Client: The target is a DM2 domain-containing protein: MHAPVQPSPELGAVVGNDRLPRSEVISKVWAYIKSNDLQNPENKREILADENLKKVFGKDKVTMFEMNKYISAHVKA

The starting nanobody is: QVQLQESGGGLVQAGGSLRLSCAVSGISFSDSVFYWYRQAPGKQRELVAIILNDEFIYYADSAKGRFTISRDNTKNTVYLQMDNLKPEDTAVYYCNAEDEHGDYWGQGTQVTVSS

Backbone model:
């Protein structure tokens, strides 16, 4: 079941403030990462956070799993 | 106990295709990130593809346009479809998973592409 979730204000700067299915939140974050070229060129499984993503992750560099974990912490059913 | 079991490797002629499978148990499949890596003799292991979900997929330049990563959540299985294979694709291919508790590797499956 893909019930909609509410992004936090911090995540909302990346994905908007509307309730969305969690899969759509993840898809929007990935689109943001690609359009801003935020994958670490030295290690493509890592994301180099920009100023917006730092507010979600709480740090400058995360793995793909850590990113998924922090996104999950920034949504509310 | 976490297990990643690769299969589907083998010998194939250049231009041919193979589909690799990685059967996963012992972790939450839906919450994990999956990777395919490969390592040719005498070379460093290199990333081939990443899948988080159907919309979050990355391919290395060597794989773009020829390889397709996918996952089947009902079978807890990750796939790598490899088309138009070349001798330089010869390597041991490894499935890799990342979850909350760790980073897990399969034992690998040999792919050999003859000219």
């Amino acid at each position: 079941m893909h019930a909609p979730v509410q992004p936090s204000p911090e995540l909302g700067a990346v994905v908007g403030n509307d309730r969305l299915p969690r899969s759509e939140v993840i898809s929007k974050v990935w689109a943001y990462i690609k359009s801003n070229d935020l994958q670490n060129p030295e290690n493509k499984r890592e994301i180099l956070a920009d100023e917006n993503l730092k507010k979600v992750f709480g740090k400058d560099k995360v793995t793909m799993f850590e990113m998924n974990k922090y996104i999950s912490a920034h949504v509310k059913a | 106990q976490v297990q990643l079991q690769e299969s589907g490797g083998g010998l194939v002629q250049a231009g041919g295709s193979l589909r690799l499978s990685c059967a996963v148990s012992g972790i939450s499949f839906s919450d994990s990130v999956f990777y395919w890596y490969r390592q040719a003799p005498g070379k460093q292991r290199e990333l081939v593809a990443i899948i988080l979900n159907d919309e979050f997929i990355y391919y290395a330049d060597s794989a773009k346009g020829r390889f397709t990563i996918s996952r089947d959540n009902t079978k807890n299985t990750v796939y790598l479809q490899m088309d138009n294979l070349k001798p330089e694709d010869t390597a041991v291919y490894y499935c890799n998973a990342e979850d909350e508790h760790g980073d897990y590797w399969g034992q690998g499956t040999q792919v050999t592409v003859s000219s």

Consultant: All structures and binding effects here are computed predictions rather than measurements.

Client: Numbering each chain sequentially, what about nanobody mutations Phe56Tyr, Ile57Val and Asp99Trp? Phe56 rests against target Ile26, Trp30, Met64 and Met67; Ile57 and Asp99 graze target Trp30 and Phe65, respectively.

Consultant: The variant scores below the parent, the best design so far, and has no reliable pose. A hydroxyl may suit that hydrophobic patch poorly.

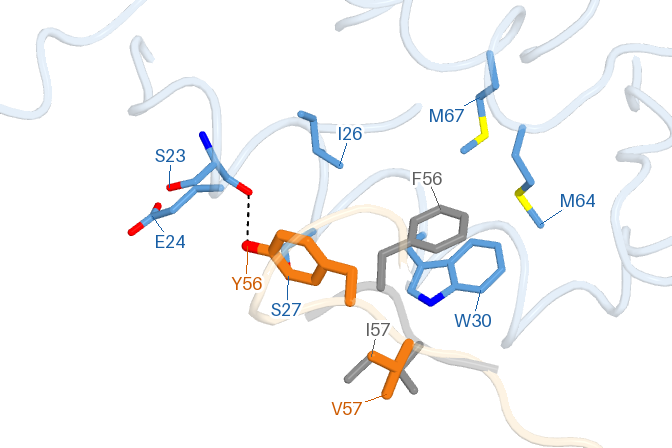
Phe56Tyr and Ile57Val near target Trp30 and Met64, with old side chains gray, new ones orange and target residues blue. Dashes in these pictures mark polar contacts in a single prediction; the description keeps to bonds found in a majority of the models.

Client: And Tyr35Arg with Asp99Glu? Tyr35 packs against and hydrogen-bonds to target Arg45; Asp99 skims target Phe65.

Consultant: Predicted affinity falls sharply, leaving the binding mode uncertain. The two arginines may repel each other.

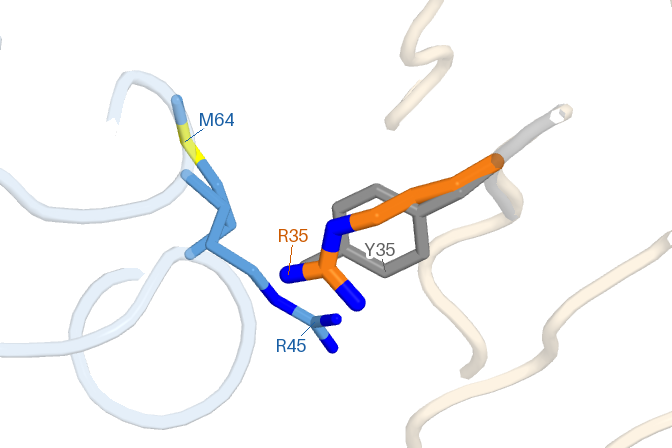
Tyr35Arg overlaid on the parent's pose, near target Arg45 and Met64.

Client: Val33Ile, Phe56Asn and Ile57Pro? Val33 contacts target Met64 and Phe65, Phe56 covers the hydrophobic patch, and Ile57 borders it.

Consultant: These are expected to hurt. No dependable pose emerges, but asparagine probably sacrifices aromatic packing, and proline could distort CDR2.

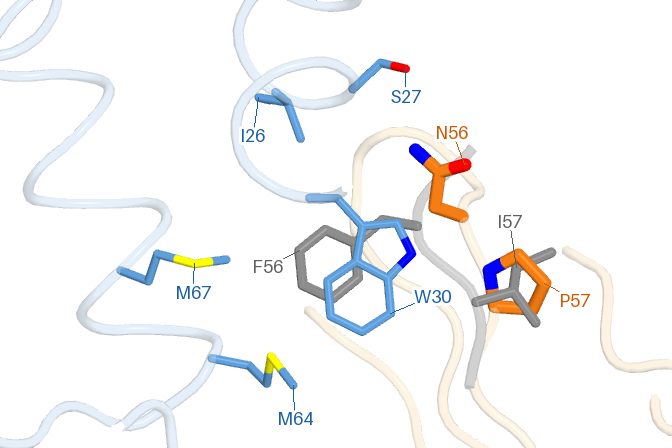
Phe56Asn and Ile57Pro overlaid on the parent's pose, near target Trp30 and Met67.

Client: What about Tyr35Gly, Tyr58Phe and Asp103Asn? Tyr35 and Asp103 hold target Arg45, the latter by a salt bridge; Tyr58 meets target Trp30, Gln39 and Lys44.

Consultant: The variant underperforms in silico and cannot be placed confidently. Removing a ring and a charge around Arg45 may explain it.

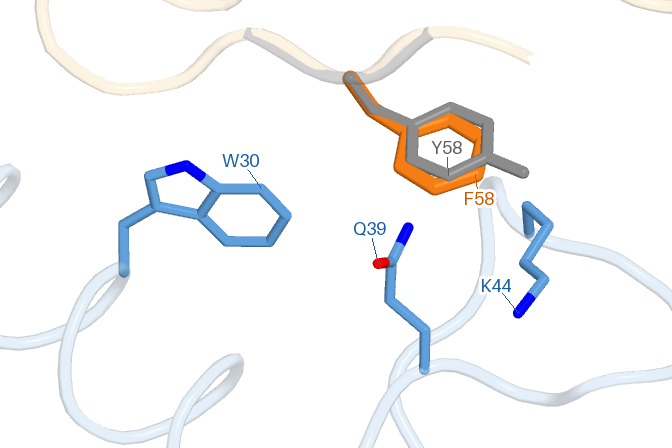
Tyr58Phe overlaid on the parent's pose, near target Trp30, Gln39 and Lys44.

Client: Glu55Val with Asp99Arg? Glu55 only brushes target Ser23, Ser27 and Trp30, as Asp99 does target Phe65.

Consultant: Predicted affinity rises, making this the parent. Val55 packs against target Ile26 and Ser27, while Arg99 still only grazes Phe65. Binder Glu98 gains a hydrogen bond to Phe65's backbone, and binder Glu100 a salt bridge to target Lys69. Valine plausibly suits nonpolar Ile26, though neither mutation is isolated.

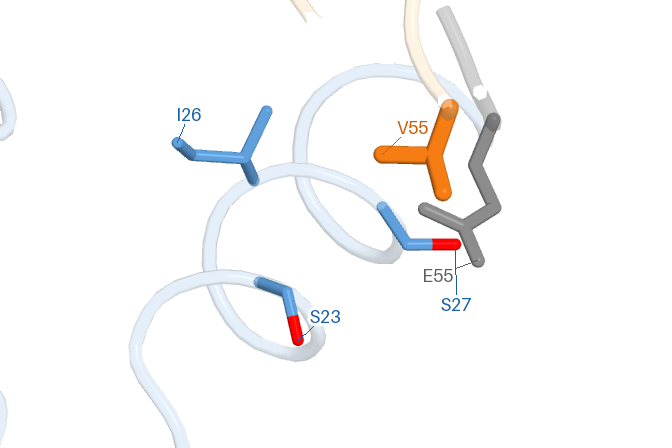
Glu55Val beside target Ser23, Ile26 and Ser27.

Client: How about Tyr58His, Glu98Lys and Glu100Asp? Tyr58 contacts target Gln39 and Lys44. Glu98 pairs with target Arg45 and hydrogen-bonds to target Thr63 and Phe65; Glu100 meets target Phe65 and Lys69.

Consultant: That scores far below the parent, without a trustworthy pose. Reversing the charge beside Arg45 is a likely cause.

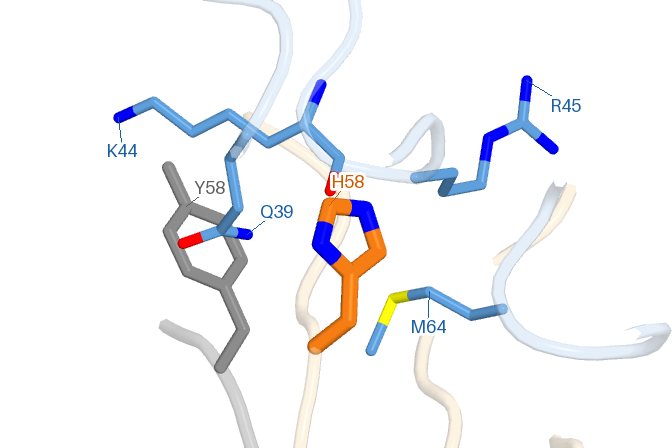
Tyr58His near target Gln39 and Lys44.

Client: And Tyr58Glu with Glu100Asp, starting from those same contacts?

Consultant: Predicted affinity falls. Glu58 forms a salt bridge with target Lys44 and touches target Trp30 and Gln39, while Asp100 keeps both partners. The contacts don't explain the decline.

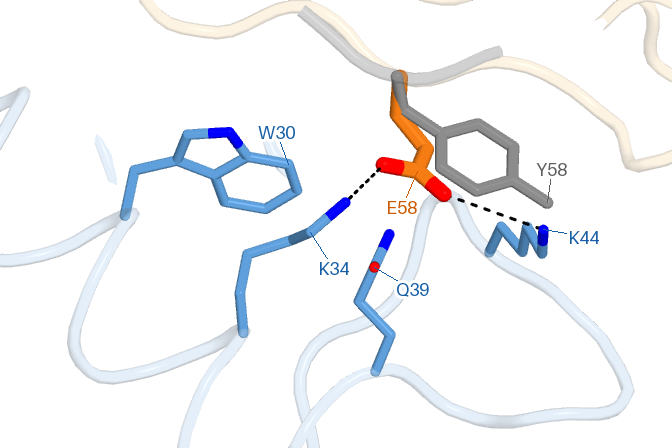
Tyr58Glu among target Trp30, Gln39 and Lys44.

Client: Leu52Pro and Glu98Leu? Leu52 leans on target Asn68; Glu98 engages target Arg45, Thr63 and Phe65.

Consultant: They are expected to hurt greatly, and the pose is unresolved. Leucine cannot make glutamate's polar bonds, and proline may strain CDR2.

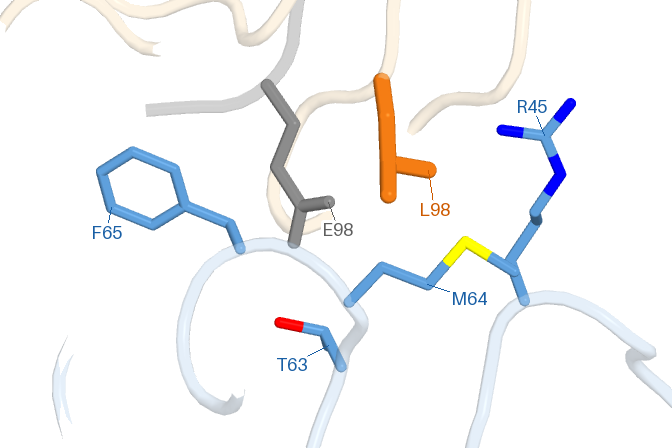
Glu98Leu near target Arg45, Thr63 and Phe65.

Client: What of Val33Phe, Asn96Tyr and Asp103Glu? Val33 touches target Met64 and Phe65; Asn96 hydrogen-bonds to target Arg45, which Asp103 also holds.

Consultant: The variant underperforms badly in silico, with no convincing placement. Two added rings may crowd the interface.

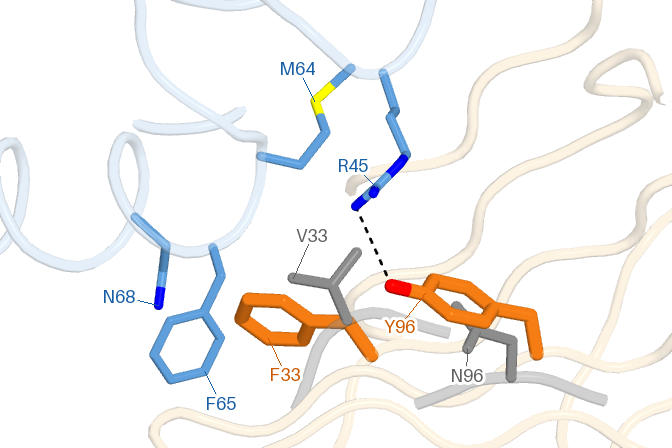
Val33Phe and Asn96Tyr near target Arg45, Met64 and Phe65.

Client: Glu100Phe with Asp103Tyr? Those acids pair with target Lys69 and Arg45, respectively.

Consultant: Predicted affinity is about unchanged, so the parent stays. The rings lie against target Phe65 and Arg45, but both salt bridges vanish, as do Arg45's bonds to binder Tyr35 and Glu98. Aromatic packing may offset those losses.

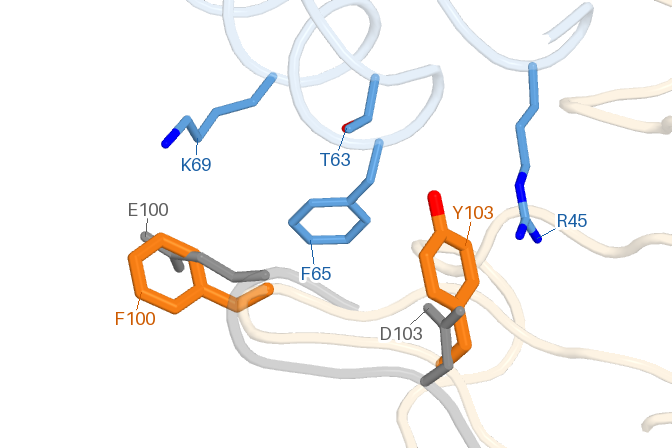
Glu100Phe and Asp103Tyr near target Arg45, Phe65 and Lys69.

Client: Tyr35Leu, Tyr58Glu and Asn96Asp? Tyr35 and Asn96 hydrogen-bond to target Arg45; Tyr58 lies against target Gln39 and Lys44.

Consultant: This scores far below the parent. Binder Glu58 and Asp61 form salt bridges with Lys44, but Leu35 merely packs against Arg45 and Asp96 hardly reaches it. The new charge pairs apparently cannot replace the lost rings and hydrogen bonds.

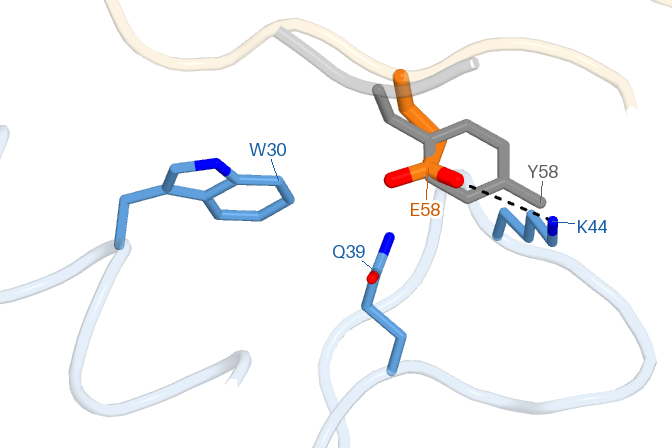
Tyr58Glu beside target Trp30, Gln39 and Lys44.

Client: And Val33Gly, Phe56Val and Asn96Gly? On the target, Val33 meets Met64 and Phe65, Phe56 the hydrophobic patch, and Asn96 Arg45.

Consultant: Predicted affinity falls steeply, with no clear binding mode. Shrinking all three probably leaves gaps.

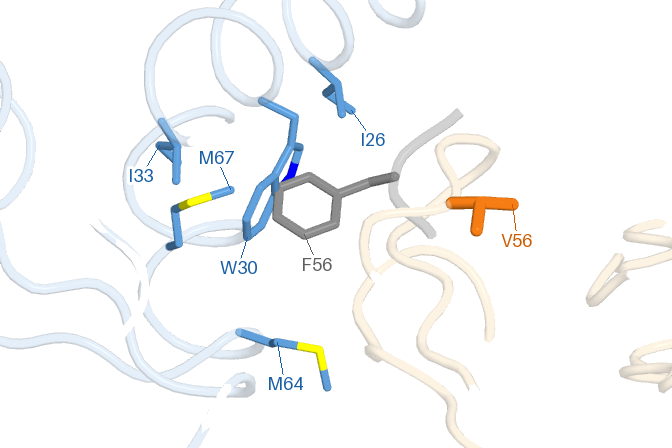
Phe56Val near target Trp30, Met64 and Met67.

Client: Arg99Phe with Glu100Asp? Arg99 skims target Phe65; Glu100 packs there and pairs with target Lys69.

Consultant: The variant outperforms the parent in silico and replaces it. Both new residues pack against Phe65, although the Lys69 bridge and binder Tyr35's hydrogen bond to target Arg45 disappear. Contact between the rings may contribute.

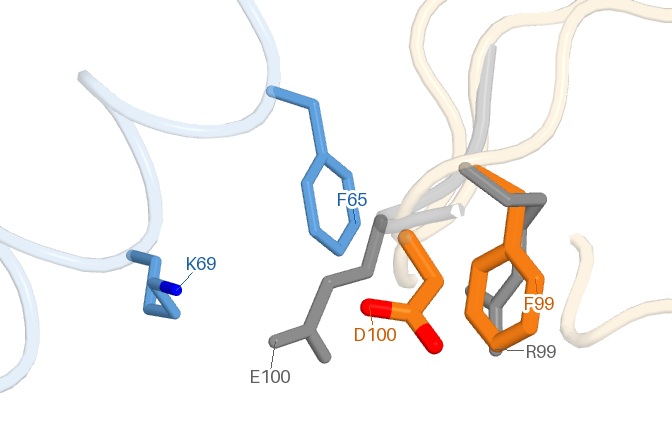
Arg99Phe and Glu100Asp near target Phe65 and Lys69.

Client: How about Ile50Phe and Leu52Ile? Ile50 sits against target Arg45 and Met64, Leu52 against target Asn68.

Consultant: They are expected to hurt severely. The pose is uncertain, but this area may not tolerate extra bulk or altered branching.

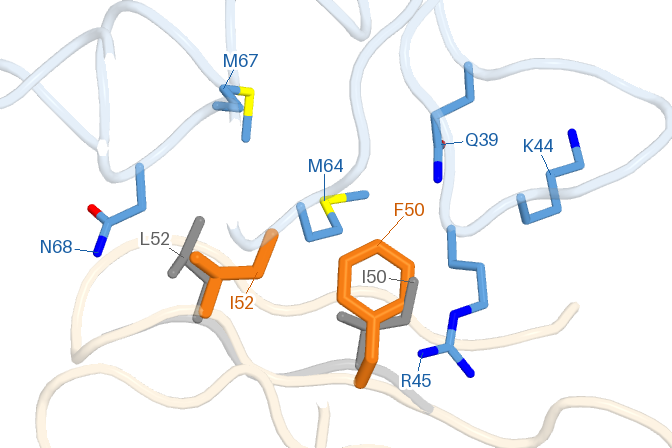
Ile50Phe and Leu52Ile overlaid on the parent's pose, near target Arg45, Met64 and Asn68.

Client: Tyr35Trp, Ile50Asn and Val55Thr? Tyr35 contacts target Arg45, Ile50 target Arg45 and Met64, and Val55 target Ile26.

Consultant: That scores far below the parent and lacks a credible pose. Tryptophan may be oversized, while the polar replacements could weaken hydrophobic packing.

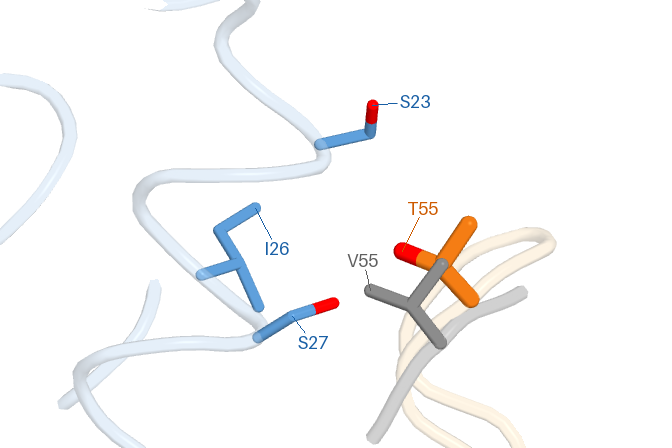
Val55Thr beside target Ser23, Ile26 and Ser27.

Client: Val33Ala, Ile57Thr and Asp103Glu? Val33 touches target Met64 and Phe65, Ile57's backbone now hydrogen-bonds to target Trp30, and Asp103 pairs with target Arg45.

Consultant: Predicted affinity falls sharply. Glu103 keeps the bridge, but Ala33 loses Met64 and Thr57 the hydrogen bond. Binder Leu52 gains Met64, yet binder Val55, Phe56 and Glu98 all shed contacts, suggesting a looser fit.

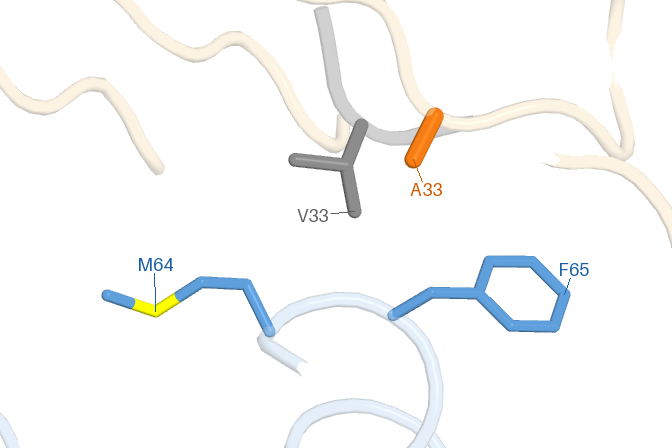
Val33Ala beside target Met64 and Phe65.

Client: And Asn53Asp with Asp100Glu? Asn53 grazes target Ile26; Asp100 rests on target Phe65.

Consultant: The variant underperforms in silico. Both positions keep their contacts, and binder Tyr35 regains its hydrogen bond. However, binder Phe56 loses target Ile26 and Ile33, and binder Ile57 its bond to target Trp30, so CDR2 may shift.

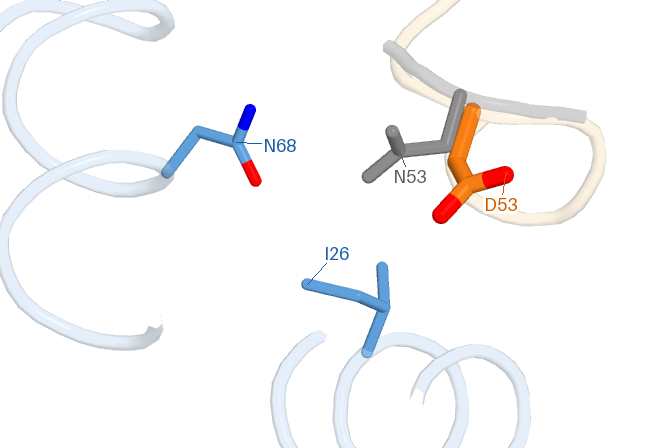
Asn53Asp near target Ile26 and Asn68.

Client: Val33Pro, Asn53Asp and Phe99Arg? Val33 contacts target Met64 and Phe65, Asn53 brushes target Ile26, and Phe99 meets Phe65.

Consultant: Together they are expected to help, and are kept. Pro33 and Arg99 retain those partners, while Asp53 packs against Ile26, which binder Phe56 releases. Binder Asp31 gains a backbone hydrogen bond to target Asn68, and binder Tyr35 reaches target Met64. Proline may shape CDR1 favorably, but its effect is not isolated.

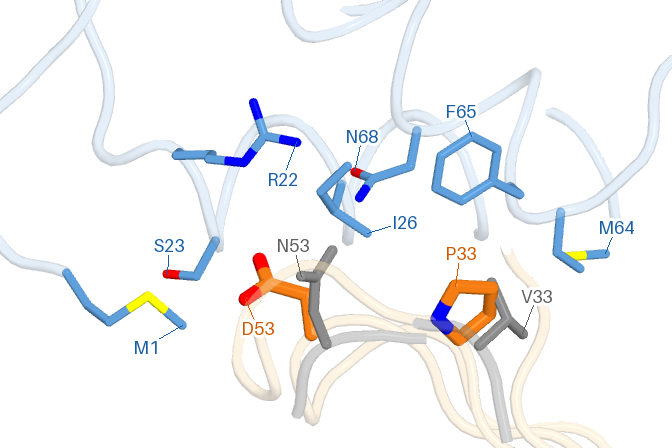
Val33Pro and Asn53Asp near target Ile26, Met64, Phe65 and Asn68.

Client: Which design is best overall?

Consultant: That one, carrying Val33Pro, Asn53Asp, Glu55Val, Asp99Arg and Glu100Asp. It scores far above the start, with a moderately confident predicted interface: QVQLQESGGGLVQAGGSLRLSCAVSGISFSDSPFYWYRQAPGKQRELVAIILDDVFIYYADSAKGRFTISRDNTKNTVYLQMDNLKPEDTAVYYCNAERDHGDYWGQGTQVTVSS

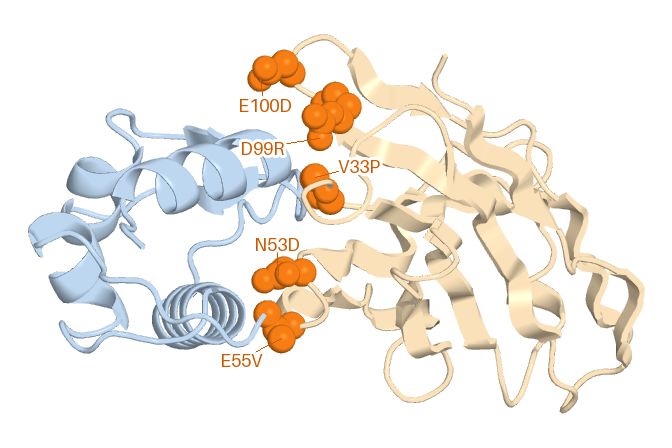
The final complex, with the target pale blue, the binder pale orange and side chains differing from the start as orange spheres.

Client: What does this target want from a binder?

Consultant: The predictions favor surrounding target Arg45 with binder acids Glu98 and Asp103, hydrogen-bonding Tyr37 and Asn96, and packing from Tyr35 and Ile50. They also favor fitted nonpolar side chains: Phe56 against target Trp30, Met64 and Met67, Val55 against target Ile26, Leu52 against target Asn68, and compact Pro33 against target Met64 and Phe65. Binder Tyr58 appears to suit target Gln39 and Lys44, while binder positions 99 and 100, beside target Phe65, accept more variety.

They disfavor positive charge at binder positions 35 and 98, large rings at 33, 50 and 96, smaller or more polar residues at 56, and trading Tyr58 for a salt bridge. Because every variant combines mutations, each single-position preference remains an inference.